User: The target is a DUF4258 domain-containing protein from Propionibacteriaceae.

Target sequence: MKLKLTQAARKHRIGAARIAHVVSTSQPTVGVRPSGEPEYYWIGGDDRGLELEIVGVLVQTDGEPTMLIIHAMPTALRRK

Starting minibinder: MSKLKLKKMSKKDKKEALNLAMSILSNPSMRELYEKGKLKLDKESEVVQQFVLGSYLSFKTYIKENGEPKSKKELYKEIAKIFKFHFELFEKQ

Backbone model:
């Protein structure tokens, strides 16, 4: 499965390798976009044990599925 | 705080997820019942419920863009693609 990051996903400067680690080692939960398409949510540790929250959507690129990462940040910044 | 992660998919969960999602996606009447919330999945493990939800939403998106598959061959081909993707998401090690 191919991963791509949007500019929005880079806001907190979480590198693609850390994101890939979470996605590859954690199960997502499924949400629904306003358009009705699935969104995939991960909360999990990166390769150094730092917990991240990540949101991705499935897109098709020339018939190949790509997980487009639209949000990634440390869970510690989501204090509420 | 929520650190909840879905349990890793056991062989039992994988088989149940596959069978249940296949039953729903391959049958328009079952898709309708699932969409309306009339199929009781609350006794299935959370990972199975999430697999079914993701698979259903992906298939619904496919139908919205492409219409209903015209044959069983095309139906099962698309379902297989959806299942391959979702197994990659949910079978983590």
């Amino acid at each position: 499965m191919k991963l791509k990051l949007t500019q929005a996903a880079r806001k907190h400067r979480i590198g693609a390798a850390r994101i890939a680690h979470v996605v590859s080692t954690s199960q997502p939960t499924v949400g629904v976009r306003p358009s009705g398409e699935p969104e995939y949510y991960w909360i999990g540790g990166d390769d150094r044990g730092l917990e991240l929250e990540i949101v991705g959507v499935l897109v098709q690129t020339d018939g190949e599925p790509t997980m487009l990462i639209i949000h990634a940040m440390p869970t510690a910044l989501r204090r509420k | 705080m929520s650190k909840l992660k879905l349990k890793k998919m056991s062989k039992k969960d994988k088989k149940e997820a596959l069978n249940l999602a296949m039953s729903i996606l391959s049958n328009p009447s079952m898709r309708e019942l699932y969409e309306k919330g009339k199929l009781k999945l609350d006794k299935e493990s959370e990972v199975v419920q999430q697999f079914v939800l993701g698979s259903y939403l992906s298939f619904k998106t496919y139908i919205k863009e492409n219409g209903e598959p015209k044959s069983k061959k095309e139906l099962y081909k698309e379902i297989a693609k959806i299942f391959k993707f979702h197994f990659e998401l949910f079978e983590k090690q």

Model: All structures and binding effects discussed here are predictions, not measurements.

User: What does K64Y/K92L do to the binder?

Model: It is expected to hurt. Binder K64 only grazes target S35, but K92 hydrogen-bonds to the target's V23 backbone and lies along S24 through Q27. The variant cannot be placed reliably. Leucine's side chain cannot make that bond, a possible cause, though the two changes are not separated. The start remains the working design.

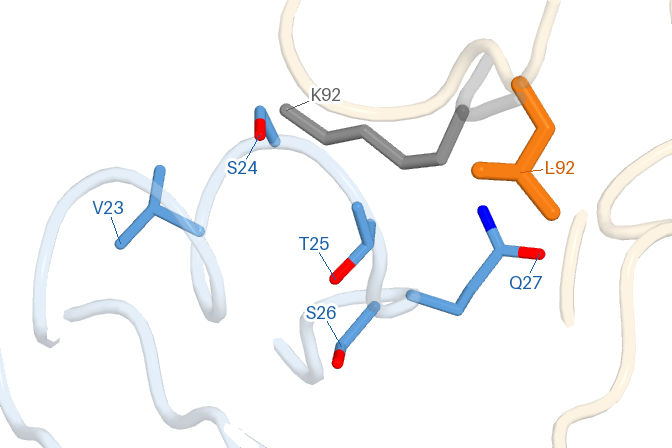
K92L near target V23 through Q27, with the old side chain gray, the new one orange and target residues blue. Each close-up shows one of several predicted models, with close polar atoms joined by dashes; only those that persist from model to model count as bonds in the text.

User: How about E78Q, in helix 4?

Model: This variant ranks higher. The glutamate has no lasting target contact, whereas glutamine rests against target G63 and hydrogen-bonds to its backbone. Binder S58 also gains a bond to target Q60, Y62 meets target G63, and K81 forms a salt bridge with target E64. A neutral amide probably suits this acidic loop better than a negative charge. E78Q joins the working design.

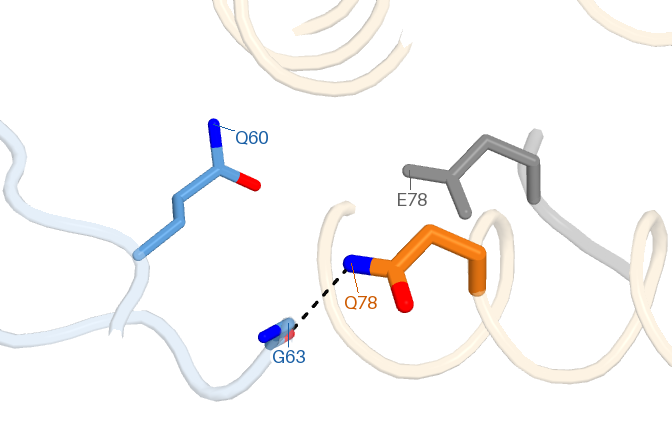
E78Q with target Q60 and G63.

User: And M9L, in the N-terminal loop?

Model: It is a much poorer predicted binder. Methionine just brushes target Q27, and leucine makes no consistent contact. Binder V47 gains contact with Q27, but K7 loses its bond there, and Y62 and Q78 no longer nestle against target G63. The slight contact at position 9 does not explain so large a drop.

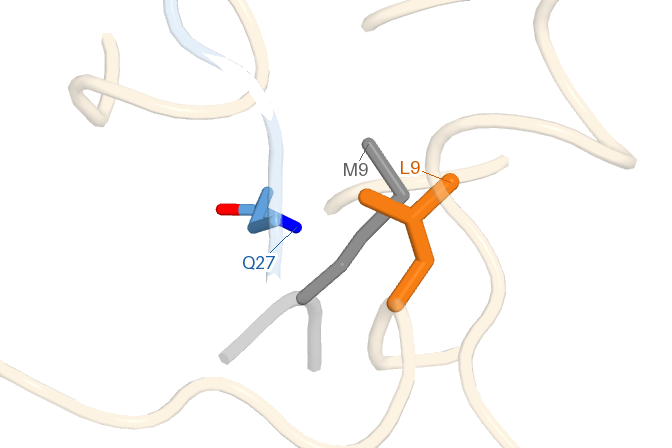
M9L beside target Q27.

User: What happens with G54L, in helix 3?

Model: Binding is predicted to be strongly impaired, and the change is dropped. Glycine sits in faint contact with target V30, P38 and Y40, while the leucine variant has no dependable pose. With the surrounding binder residues as they are, the added bulk may be hard to accommodate.

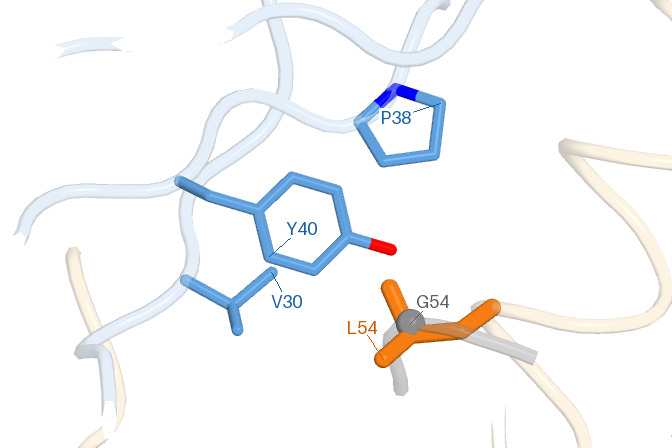
G54L among target V30, P38 and Y40.

User: What about M1N/L6K?

Model: The pair ranks lower. Binder position 1 makes no stable contact either way, while L6 leans on target Q27 and lysine hardly reaches it. Binder K5 gains a salt bridge with target E51, but the bonds from S58 to target Q60 and from Q78 to target G63 disappear. Neither change can be blamed individually.

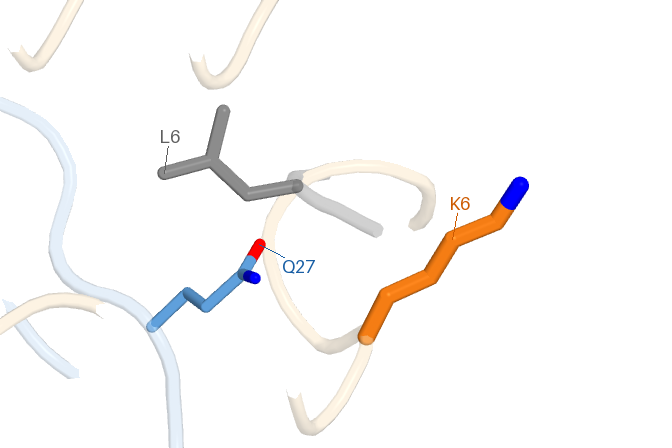
L6K near target Q27, with the old binder overlaid on the new pose.

User: Does K7R make a difference?

Model: The ranking stays about level, so K7 remains. Both residues hydrogen-bond to target Q27 through their own backbone, which is presumably why exchanging one long, positive side chain for another matters little.

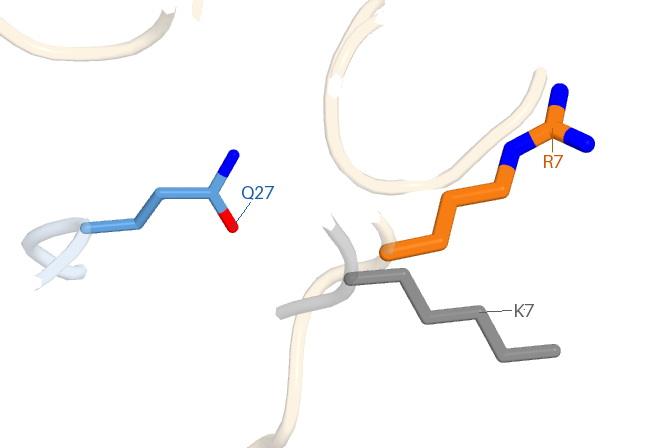
K7R beside target Q27.

User: How does K8S/E88D fare?

Model: Predicted binding is essentially unchanged, and neither change is kept. Lysine and serine both skim target Q27. In helix 4, E88 touches target M1 and bonds to its backbone, whereas the shorter aspartate keeps only a marginal contact. That bond appears dispensable in this pairing.

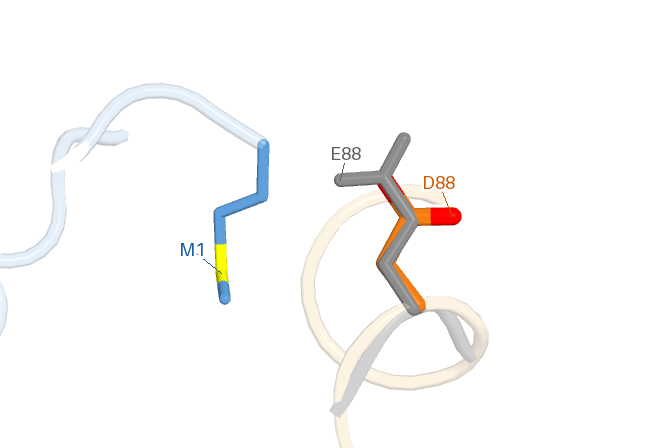
E88D beside target M1.

User: And Y62F/F85Y?

Model: Together they are expected to hurt badly. Removing the hydroxyl at binder position 62 costs its contact with target G63. F85 lies in a largely hydrophobic patch of target M1, Y40, L58, P65, T66 and M67; tyrosine retains only L58 and P65 while adding Q60. Binder S58, K64 and Q78 lose hydrogen bonds too. A hydroxyl may fit that patch poorly, but either change could be responsible.

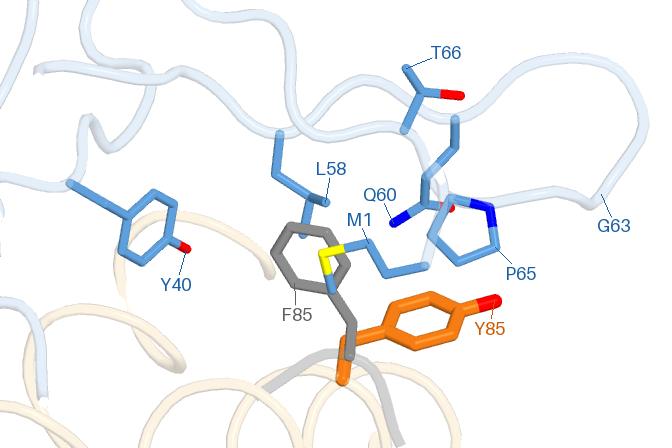
F85Y with target M1, Y40, L58, Q60, G63, P65 and T66.

User: What does F90H do?

Model: It makes a poorer predicted binder. Binder F90 covers target Q27, P28 and V30, with a backbone hydrogen bond to Q27. The smaller, more polar histidine only grazes Q27, and the pose moves. Binder L4 and L6 pair their backbones with target V30 and P28, while Q50 lets go of V30. The phenyl ring seems to help hold the earlier arrangement.

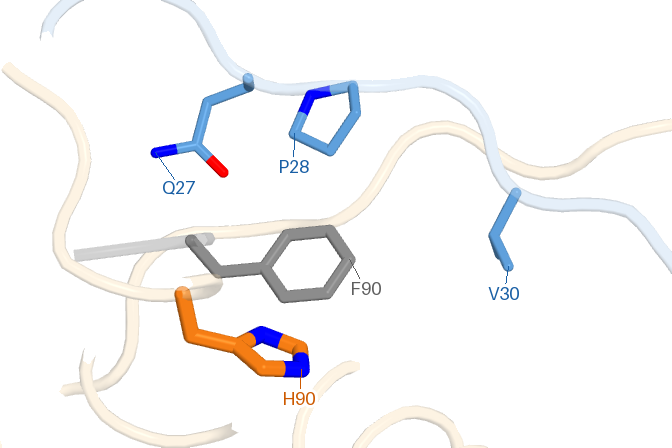
F90H with target Q27, P28 and V30.

User: What about H86Q, also in helix 4?

Model: This one ranks far lower. Glutamine preserves histidine's hydrogen bond to target Y40 but not its packing against that residue. Binder L6 picks up target T25, while S58, Y62 and Q78 lose interactions with target Q60 and G63. The hydrogen bond alone is apparently not enough to maintain this fit.

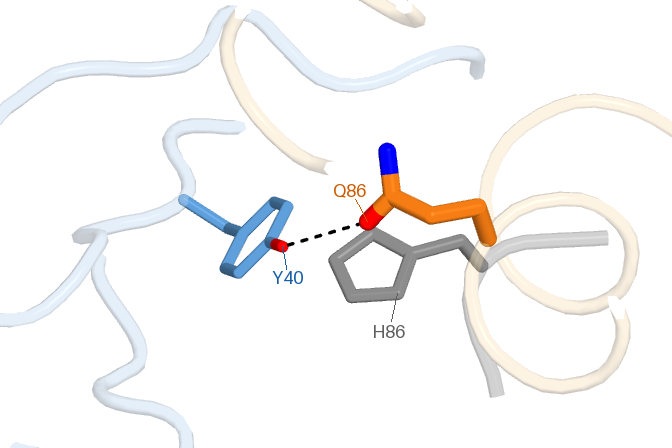
H86Q beside target Y40.

User: How does L89Q turn out?

Model: It is predicted to impair binding severely. Binder L89 nests among target M1, P28, Y40, W42 and M67, and with glutamine no trustworthy pose emerges. Burying a polar amide among these mostly nonpolar side chains is probably costly.

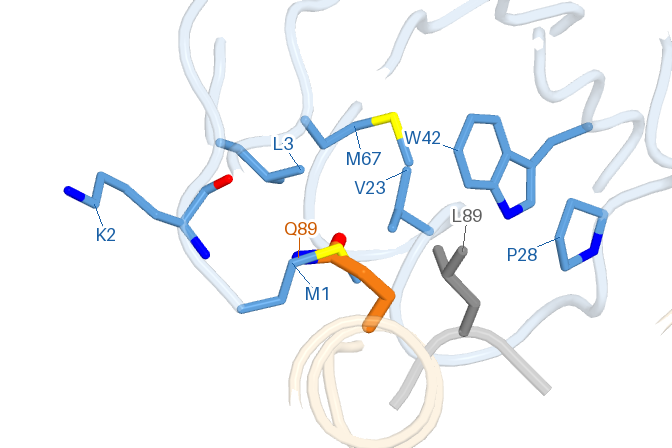
L89Q overlaid on the earlier pose, with target M1, K2, L3, V23, P28, W42 and M67.

User: And L6I?

Model: It ranks about the same, and leucine stays. L6 rests on target Q27, whereas isoleucine lightly touches target T25, and binder F90 loses its contact with target V30. This loop position seems to tolerate either hydrophobic shape.

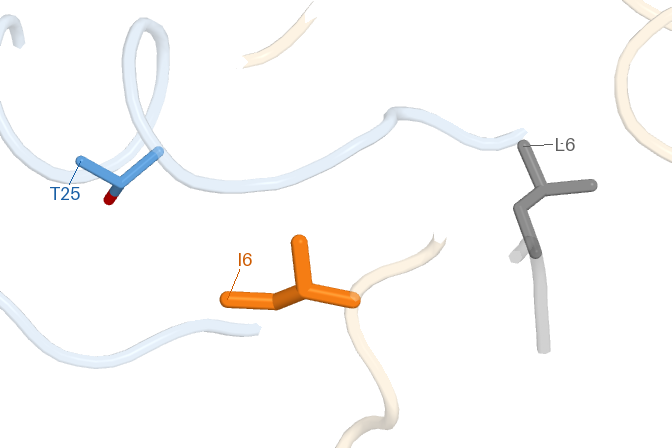
L6I near target T25, with the old binder overlaid on the new pose.

User: What comes of S58M/F90V?

Model: The combination is expected to hurt. Binder M58 keeps serine's backbone bond to target Q60 and adds contact with target L58. V90 keeps the backbone bond to target Q27 but loses the ring's packing against Q27, P28 and V30. The pose moves much as with F90H, with binder L4 and L6 engaging and Q50 releasing target V30. That resemblance points toward the lost ring, though S58M is not tested alone.

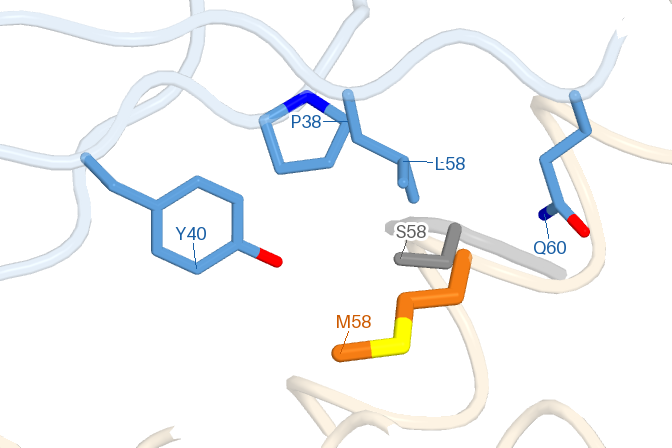
S58M with target P38, Y40, L58 and Q60.

User: What about Q50S, in helix 3?

Model: The variant is a far poorer predicted binder, with no convincing placement. Binder Q50 lies against target V30 and hydrogen-bonds to its backbone. Serine is likely too short to reach that strand, removing an anchor of this pose.

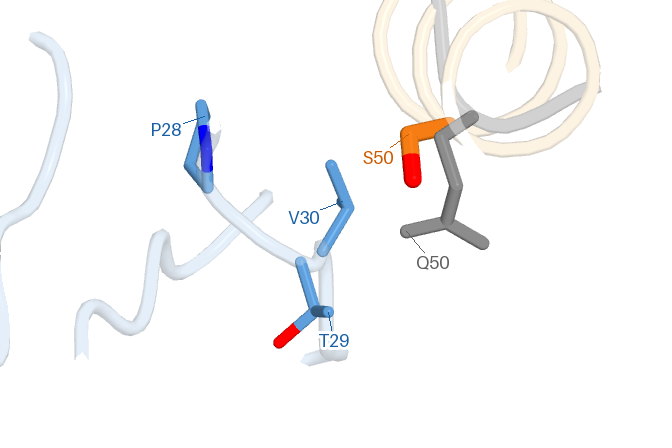
Q50S with target P28, T29 and V30.

User: How does L57Q compare?

Model: It ranks much lower. Both leucine and glutamine contact target V32 and P38, and the one loss elsewhere is between binder F85 and target T66. The contacts alone do not account for the drop; plausibly, these nonpolar partners offer an amide nothing to replace the water it sheds.

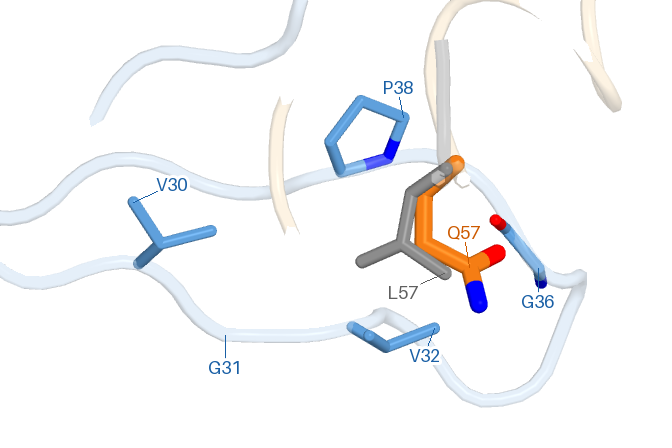
L57Q with target V30, G31, V32, G36 and P38.

User: And E65H/F90L?

Model: A large loss of binding is predicted. Binder E65 only brushes target Q60, while F90 spans target Q27, P28 and V30. The variant's pose is too uncertain to read new contacts. Losing the phenyl ring again is a reasonable suspect, but E65H may contribute.

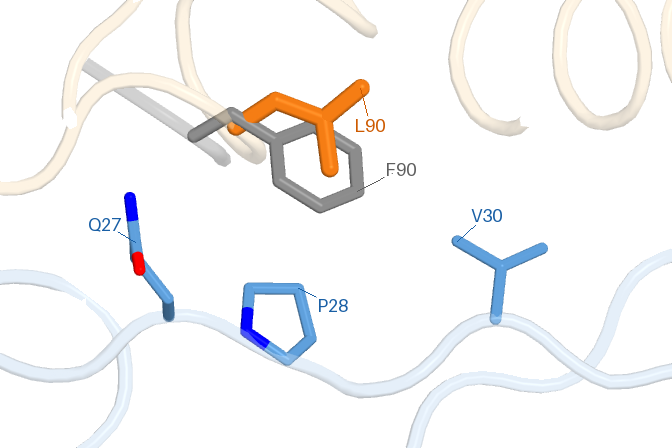
F90L with target Q27, P28 and V30.

User: What does E44Y do?

Model: It is expected neither to help nor to hurt, and is left out. Neither side chain at this binder loop position engages the target consistently. Binder K64 loses its bond to the target's S35 backbone, with little apparent cost.

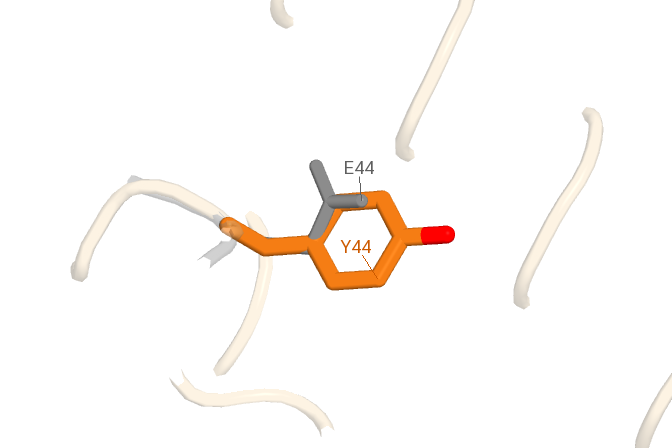
E44Y, with no target residue close enough to be drawn.

User: What about Q78S?

Model: The variant ranks lower, so Q78 stays. Serine loses both the contact with target G63 and the bond to its backbone, and binder F85 slips off target T66. Since serine is also neutral, glutamine's advantage probably involves reach as well as the absence of charge.

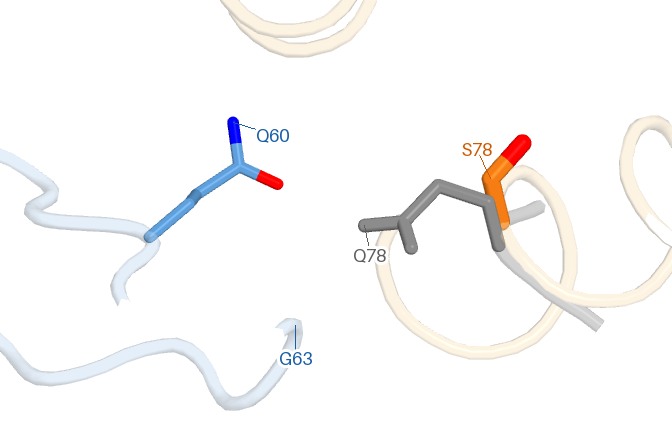
Q78S with target Q60 and G63.

User: And G54L/H86E?

Model: This pair is predicted to improve binding and enters the working design. Binder L54 now sits firmly against target V30, which glycine only grazed. E86 gives up histidine's bond and packing with target Y40, merely skimming Y40 and L58. Binder Q50 and L53 leave target V30, while the N-terminal loop engages: M1 meets target V32, L4 pairs its backbone with V30, and K5 contacts target Q27.

G54L alone ranks far lower, so its benefit depends on H86E. Replacing histidine may allow a rearrangement that makes room for leucine, but H86E is not tested by itself.

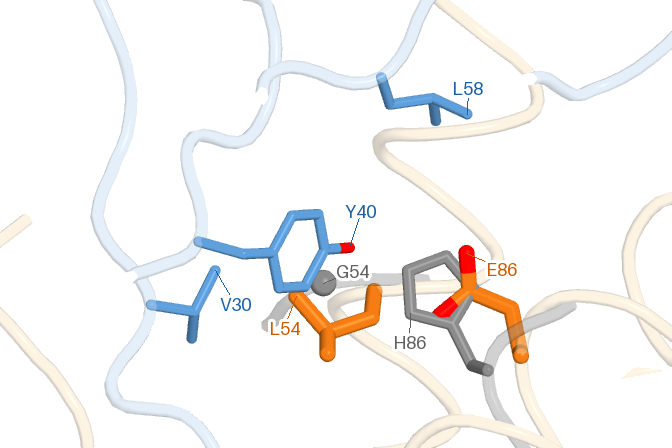
G54L/H86E with target V30, Y40 and L58.

User: Which design is best overall?

Model: G54L/E78Q/H86E, which ranks far higher than the start and has a confidently predicted interface.

Its sequence is: MSKLKLKKMSKKDKKEALNLAMSILSNPSMRELYEKGKLKLDKESEVVQQFVLLSYLSFKTYIKENGEPKSKKELYKQIAKIFKFEFELFEKQ

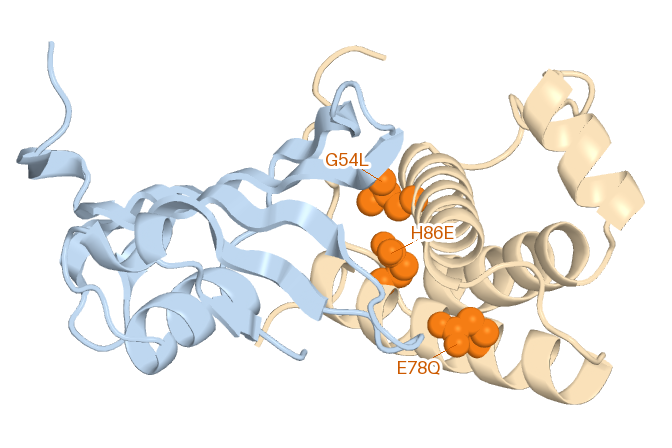
The final complex, with the target pale blue, the binder pale orange and side chains that differ from the start as orange spheres.

User: What does this target want from a binder?

Model: The predictions favor hydrophobic side chains on its nonpolar surface: binder L57 against target P38, F85 against target M1, L58, P65 and M67, and L89 against target M1 and Y40. At the target's acidic loop, they favor a long, neutral hydrogen-bonding residue at binder position 78, with K81 pairing with target E64. Binder K92 bonds to the backbone at target V23 and S26.

Target V30 can be covered in two ways. One uses binder Q50 and F90, alongside G54 and H86. The higher-ranking one uses L54 together with E86, with binder L4 and L6 pairing their backbones with target V30 and P28.

The predictions argue against glutamine at binder positions 57, 86 and 89, serine at 50 or 78, M9L, and G54L on its own. Every variant replacing F90 also ranks lower, although those results, like Q50S, come from the earlier arrangement. Combinations deserve their own evaluation, since a change that is expected to hurt alone can help with a partner.